Reading mutations in a nanobody against ribosomal protein bS20c

The target is the small ribosomal subunit protein bS20c from Rhodophyta: MAKNLSAIKRIKTSERNRLINRKYKSVVKTLTKRCLMNIENLENSNLNDVQLSISQVYSKIDKAIKKGAFHPNTGARKKARLARIFAYAQKQQN

The starting binder is a nanobody, numbered sequentially along its chain rather than by an antibody scheme: QVQLQESGGGLVQPGGSLRLSCAASGTDFDLLILGWYRQAPGKERELVASILSYGGTNYAESVEGRFTISRDNVKNTLYLQMNSLKPEDTAMYYCRDEIDGSWGQGTQVTVSS

Modelled complex:
Amino acid sequence: MAKNLSAIKRIKTSERNRLINRKYKSVVKTLTKRCLMNIENLENSNLNDVQLSISQVYSKIDKAIKKGAFHPNTGARKKARLARIFAYAQKQQN
Amino acid sequence: QVQLQESGGGLVQPGGSLRLSCAASGTDFDLLILGWYRQAPGKERELVASILSYGGTNYAESVEGRFTISRDNVKNTLYLQMNSLKPEDTAMYYCRDEIDGSWGQGTQVTVSS
């Protein structure tokens, strides 16, 4: 019983880490959704506001990487994909 | 890499309906801009319909009013509802990631008496 305190601590730490990861993933998903809606309505959007929205997603992805919610490669792929979506949307305007 | 898997094809009579599905994995589905393409025997692949992550749809003139593209961002699935099918709709149907150009393996639709 007393010798299992390390196991109990590891279980609580694992649960806290899962909750932190879920929070960061959810925030990144929410910010990404808002950003995509702005990009997909680009003709009615201020370009600077769209670019700011992209920067805000990048910043939150970086925080999520630092907290361990995303592997750095996953974060890099999400950022690159968002940039390509923006470029695609700009080409569709022409 | 995005992995795309089409299903729902089959043999159907003229005037019939089918619903195609495309299951996507390997990336966040919200980051996919998706399209349905088709290739009839001896022809090049052509765009049938496309859909943005949260917005607009675009249709080939030949299918507008008969086909409906939609997506379920919870189930990570793209759909193509095909109504009033004609023999000229006979083709292999593919879903595609419009950003990176990745293709599914295709599902056959055959419209014949």
């Amino acid at each position: 019983m007393a010798k299992n305190l390390s196991a109990i601590k590891r279980i609580k730490t694992s649960e806290r880490n899962r909750l932190i990861n879920r929070k960061y993933k959810s925030v990144v998903k929410t910010l990404t959704k808002r950003c995509l809606m702005n990009i997909e309505n680009l003709e009615n959007s201020n370009l600077n506001d769209v670019q700011l929205s992209i920067s805000q997603v990048y910043s939150k992805i970086d925080k999520a990487i630092k907290k361990g919610a995303f592997h750095p490669n996953t974060g890099a792929r999400k950022k690159a994909r968002l940039a390509r979506i923006f470029a695609y949307a700009q080409k569709q305007q022409n | 890499q995005v992995q795309l898997q089409e299903s729902g094809g089959g043999l159907v009579q003229p005037g019939g309906s089918l619903r195609l599905s495309c299951a996507a994995s390997g990336t966040d589905f919200d980051l996919l801009i998706l399209g349905w393409y088709r290739q009839a025997p001896g022809k090049e692949r052509e765009l049938v319909a496309s859909i943005l992550s949260y917005g607009g749809t675009n249709y080939a003139e030949s299918v507008e009013g008969r086909f409906t593209i939609s997506r379920d961002n919870v189930k990570n699935t793209l759909y193509l509802q095909m109504n009033s099918l004609k023999p000229e709709d006979t083709a292999m149907y593919y879903c595609r990631d419009e950003i990176d150009g990745s293709w599914g393996q295709g599902t056959q639709v055959t419209v014949s008496s």

Every structure and every change in binding described here comes from computation, and none has been measured.

1. What happens when the binder's CDR3 trades an acid for an amide, in D100Q? Predicted affinity decreases sharply. In the starting design, D100 forms salt bridges with the target's R81 and R84, and with glutamine there the nanobody can no longer be placed reliably on the target. Glutamine can still make hydrogen bonds, but it is longer and uncharged, so the likely lesson is that these arginines favor a short, negatively charged partner. The starting design remains the running best.

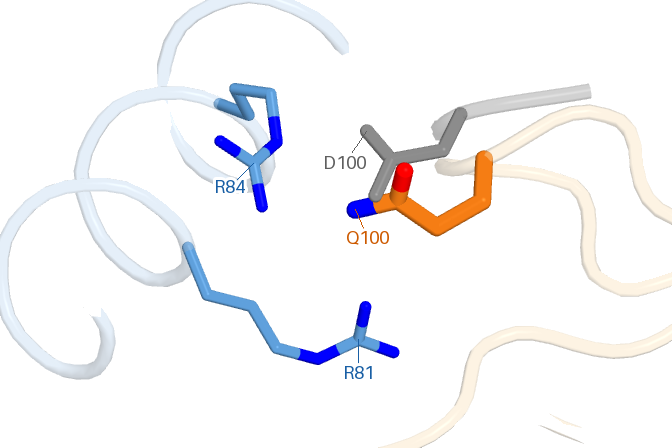
Binder mutation D100Q beside target R81 and R84, with the old side chain in gray, the new one in orange and the target's residues in blue. In every panel, a dashed line is a polar contact in that particular model; only those that persist from model to model count as bonds in the text.

2. Suppose the binder gains an acid in CDR2 and gives one up in CDR3: how does S53D/D100N fare? It ranks far worse, with no dependable model of the complex. S53 hydrogen-bonds to the target's E40 through both backbone and side chain, and an aspartate there would bring like charges together. Asparagine at 100 keeps roughly the shape of aspartate but lacks its charge for the target's R81 and R84. Either mutation could be responsible, and neither is kept.

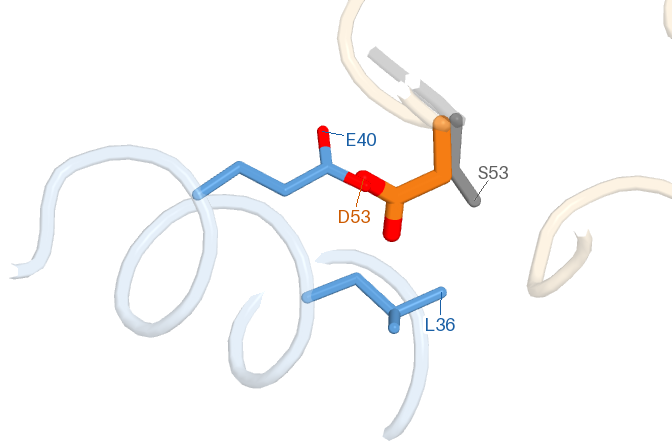
Binder mutation S53D, laid onto the earlier design's pose, near target L36 and E40.

3. What about L31N/S53V, which makes a CDR1 position polar and a CDR2 position nonpolar? This mutant is predicted to be strongly deleterious. The binder's L31 lies against the target's L36, R81 and I85, and its backbone hydrogen-bonds to R81. Asparagine is a poor chemical match for that largely greasy patch, while valine at 53 has no hydroxyl to offer the target's E40. Both explanations are plausible, but the mutant's placement is too uncertain to check them. The running best is unchanged.

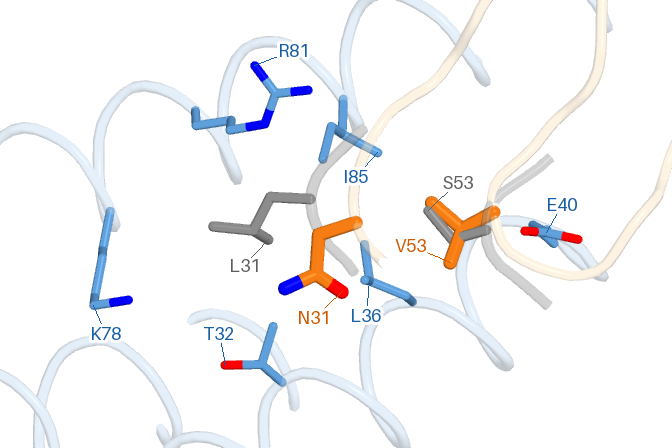
Binder mutations L31N/S53V among target T32, L36, E40, K78, R81 and I85.

4. And if position 31 stays nonpolar but shrinks, in L31A? Predicted affinity again falls steeply, and no trustworthy binding arrangement emerges. Alanine retains the backbone group that bonds to the target's R81, but loses most of the carbon that reaches L36 and I85. Since this is the only mutation, it suggests that the starting design depends on side-chain bulk here. Leucine stays.

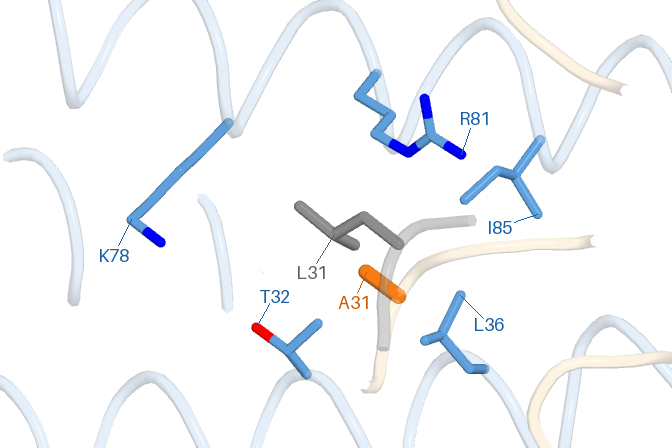
Binder mutation L31A with target T32, L36, K78, R81 and I85.

5. How does CDR2 respond to larger side chains, in Y54W/G55K? The mutant is predicted to bind more weakly. The binder's Y54 rests along the target's K33, L36 and M37, and the backbones of Y54 and G55 both bond to the target's E40. Tryptophan keeps L36 and M37, and touches and hydrogen-bonds to E40, but loses K33. Lysine might seem a natural partner for a glutamate, yet K55 only grazes E40, and the backbone bonds from binder positions 53 and 55 disappear. The loop's fit around E40 seems to suffer, though the blame cannot be divided. Both mutations are dropped.

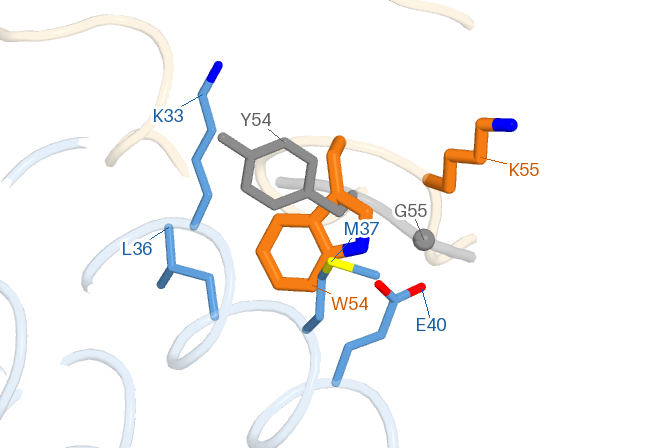
Binder mutations Y54W/G55K against target K33, L36, M37 and E40.

6. What follows from L52T/G55P, in the same loop? A large decrease in predicted affinity follows, and the complex cannot be modelled with confidence. The binder's L52 touches the target's E40, and threonine offers less reach. Proline has no backbone NH to donate to E40 as G55 can, and it also restricts how the loop bends. Either change, or both, may explain the loss. The starting design is still the running best.

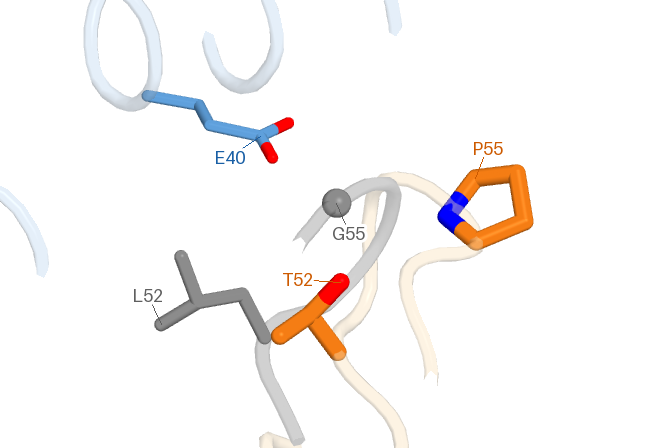
Binder mutations L52T/G55P next to target E40.

7. Now consider S53Y/E98L, with a ring in CDR2 and a leucine in CDR3: where does it rank? It ranks far worse, and its position on the target is unresolved. Tyrosine puts a bulky, rigid group where the binder's small S53 bonds to the target's E40, which may crowd the loop. The binder's E98 only brushes the target's Y88, so its contacts give little hint of what leucine does. Neither mutation is carried forward.

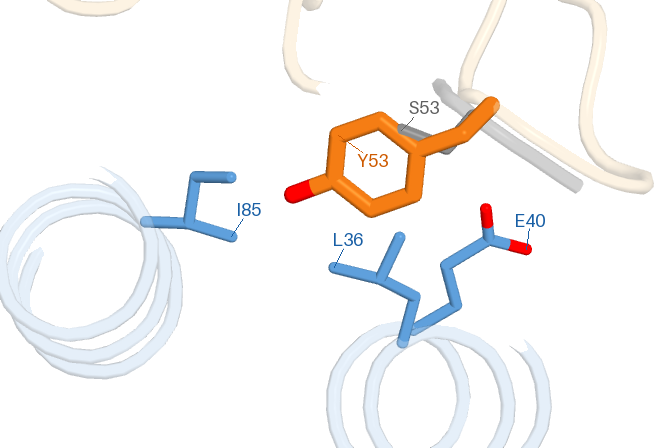
Binder mutation S53Y near target L36, E40 and I85.

8. What is the effect of D30E/Y54N, which lengthens a CDR1 acid and replaces a CDR2 ring with an amide? It is predicted to be deleterious. The binder's E30 preserves the salt bridge that D30 makes with the target's K29, and also leans against that lysine. N54 keeps the backbone bond to the target's E40 and touches that residue, but gives up tyrosine's contacts with K33, L36 and M37. The nanobody shifts, and its L31 loses the target's R81 and I85. Lost nonpolar contact is a reasonable explanation, although neither mutation is tested alone. The running best stands.

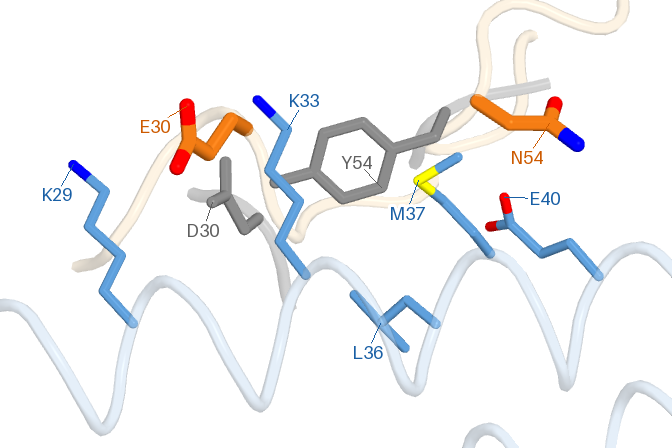
Binder mutations D30E/Y54N with target K29, K33, L36, M37 and E40.

9. What if both CDR3 aspartates change at once, in D97Y/D100E? The mutant is predicted to bind much more weakly and yields no credible pose. The binder's D97 forms a salt bridge with the target's R81, which tyrosine cannot reproduce. Glutamate at 100 preserves the charge facing the target's R81 and R84, but holds it farther from the backbone. Because the two come together, this does not tell us whether glutamate alone would be tolerated. Both aspartates stay.

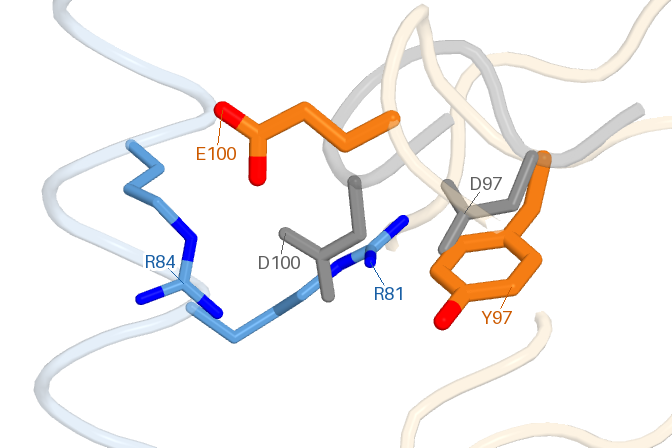
Binder mutations D97Y/D100E, laid onto the earlier design's pose, facing target R81 and R84.

10. What does a large aromatic side chain do at CDR2 position 52, in L52W? Predicted affinity increases. Leucine contacts only the target's E40, whereas tryptophan keeps that contact and extends to Y88 and A89. Its broad ring thus spans two helical stretches of the target, and the extra covered surface probably outweighs the side-chain hydrogen bond that the binder's S53 loses with E40. The L52W mutant becomes the running best, and the next mutant is built on it.

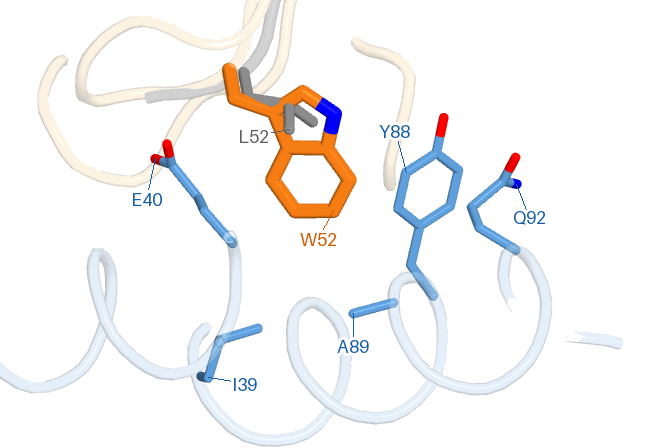
Binder mutation L52W among target I39, E40, Y88, A89 and Q92.

11. With W52 in place, how does D30F/S53Q compare? It ranks better. In the running best, the binder's D30 makes only glancing contact with the target's K29 and L36, so there is little to give up. Phenylalanine settles against K29, T32, K33 and L36, a reminder that the carbon stems of lysines can serve as nonpolar surface. The binder's Q53 keeps the backbone bond to the target's E40 and adds contact with L36. Nearby, the binder's G55 regains its backbone bond to E40, and Y54 exchanges its packing against the target's K33 for a hydrogen bond to that residue's backbone. There are costs: binder D28 loses its salt bridge with target K78, and binder L31 loses target I85. The new contacts appear to outweigh these, but the credit belongs to the pair. D30F/L52W/S53Q is now the running best.

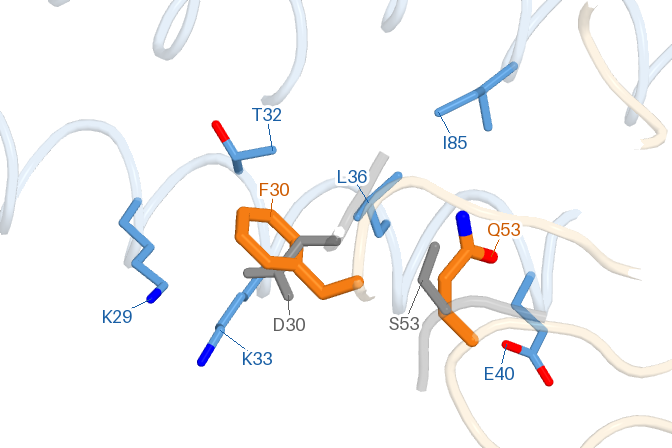
Binder mutations D30F/S53Q with target K29, T32, K33, L36, E40 and I85.

12. What comes of placing a second ring beside the binder's F30, with L31Y? The mutation is predicted to be neutral. By now L31 contributes mainly a backbone hydrogen bond to the target's R81. Tyrosine loses this bond and lies against the target's T32 and L36, while F30 loses K29, T32 and L36. The neighboring rings seem to compete for the same surface, so contact is transferred with no net gain. The running best keeps its leucine.

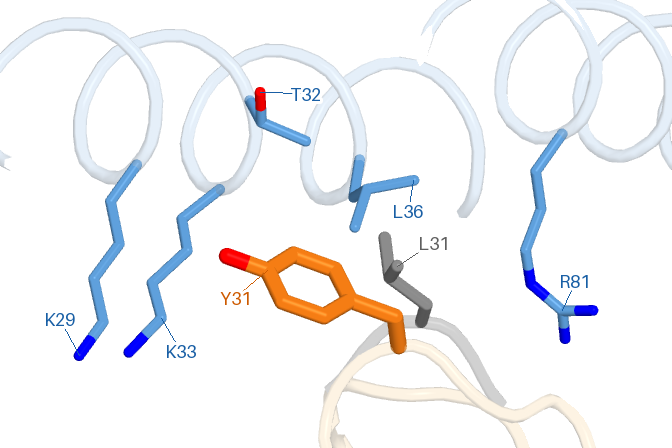
Binder mutation L31Y near target K29, T32, K33, L36 and R81.

13. What does tryptophan do in CDR3, in D97W? Here the predicted affinity decreases greatly, leaving no reliable picture of the complex. The binder's D97 pairs with the target's R81. An aromatic ring can in principle stack against arginine, but this substitution removes the salt bridge and adds much bulk, and either could account for the result. The mutation is discarded.

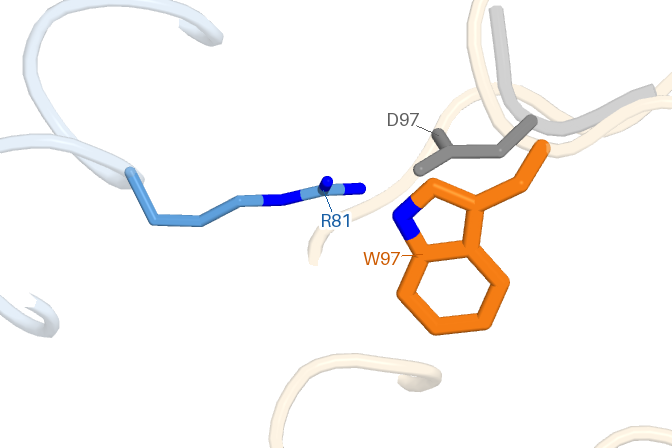
Binder mutation D97W, laid onto the earlier design's pose, beside target R81.

14. How does a positive charge in CDR1 fare, in L31R? The mutant ranks worse. The binder's R31 keeps the backbone bond to the target's R81 and rests against it, but this brings two positive charges close together. The binder's F30 also loses the target's K29, T32 and K33. Binder I33 gains contact with target I85, and binder Y54 with target K33, yet these apparently fail to offset the repulsion and the disturbed phenylalanine. Leucine is retained.

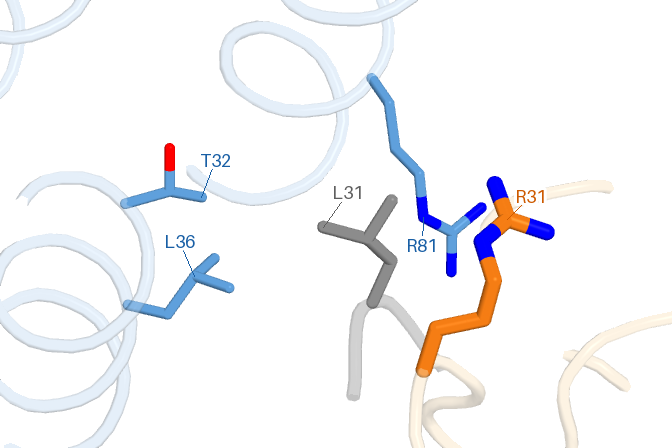
Binder mutation L31R with target T32, L36 and R81.

15. What happens with D97Y on its own? It is predicted to be strongly deleterious, and the model gives the nanobody no settled position. Tyrosine is smaller than tryptophan and carries a hydroxyl, but it too lacks the charge with which the binder's D97 engages the target's R81. Both rings fare badly, which suggests that this site favors a compact acid, though charge and size are not separated. The running best does not change.

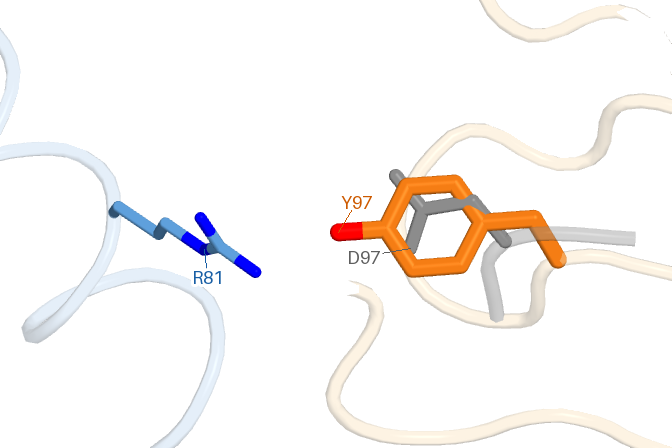
Binder mutation D97Y next to target R81.

16. What about W52Y/I99K, a smaller ring in CDR2 together with a lysine in CDR3? This mutant is predicted to bind far more weakly, without a convincing bound structure. Tyrosine may cover less of the target's E40, Y88 and A89 than W52 does. The binder's I99 nestles among the target's R81, R84, I85 and Y88, so lysine would put a positive charge into a nonpolar contact flanked by arginines. That is a plausible cause, but the pair does not isolate it. Neither mutation is kept.

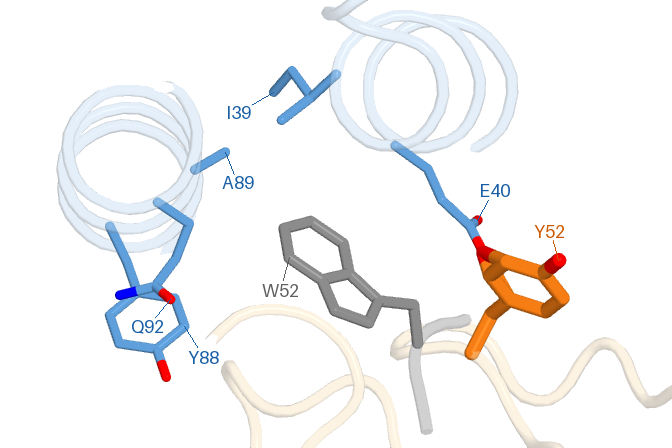
Binder mutation W52Y among target I39, E40, Y88, A89 and Q92.

The best design overall carries D30F/L52W/S53Q, ranks far better than the start and has a confidently predicted interface: QVQLQESGGGLVQPGGSLRLSCAASGTDFFLLILGWYRQAPGKERELVASIWQYGGTNYAESVEGRFTISRDNVKNTLYLQMNSLKPEDTAMYYCRDEIDGSWGQGTQVTVSS

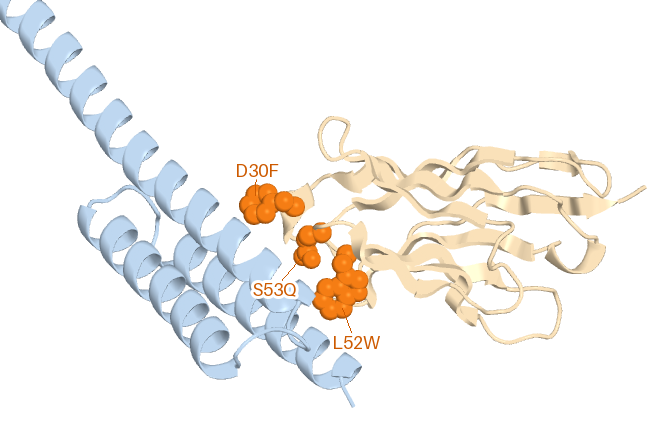
The whole final complex, with the target in pale blue, the binder in pale orange and the side chains that differ from the start as orange spheres.

So what does this target want from a binder? Opposite the target's R81 and R84, the predictions favor aspartates at binder positions 97 and 100. Beside them, the nonpolar I99 fits among the target's R81, R84, I85 and Y88, and the binder's I33 and E98 also touch Y88. Along the target's helix from K29 to M37, the favored design uses aromatic rings at binder positions 30 and 54, with Q53 against the target's L36, although the evidence for each comes from paired mutations. Tryptophan at binder position 52 has the clearest support as an improvement, linking the target's E40 to Y88 and A89. E40 itself is held by backbone hydrogen bonds from binder residues 53 to 56, a stretch that ends in two glycines. At binder position 31 the predictions favor a sizeable uncharged side chain, with leucine and tyrosine about equal beside F30.

The predictions argue against neutralizing the binder's D100, putting rings at position 97, shrinking L31 to alanine or placing a positive charge there beside the target's R81. More tentatively, they disfavor lysine at binder position 99, an acid at 53 facing the target's E40, and replacements for G55 that disturb the loop's backbone bonds.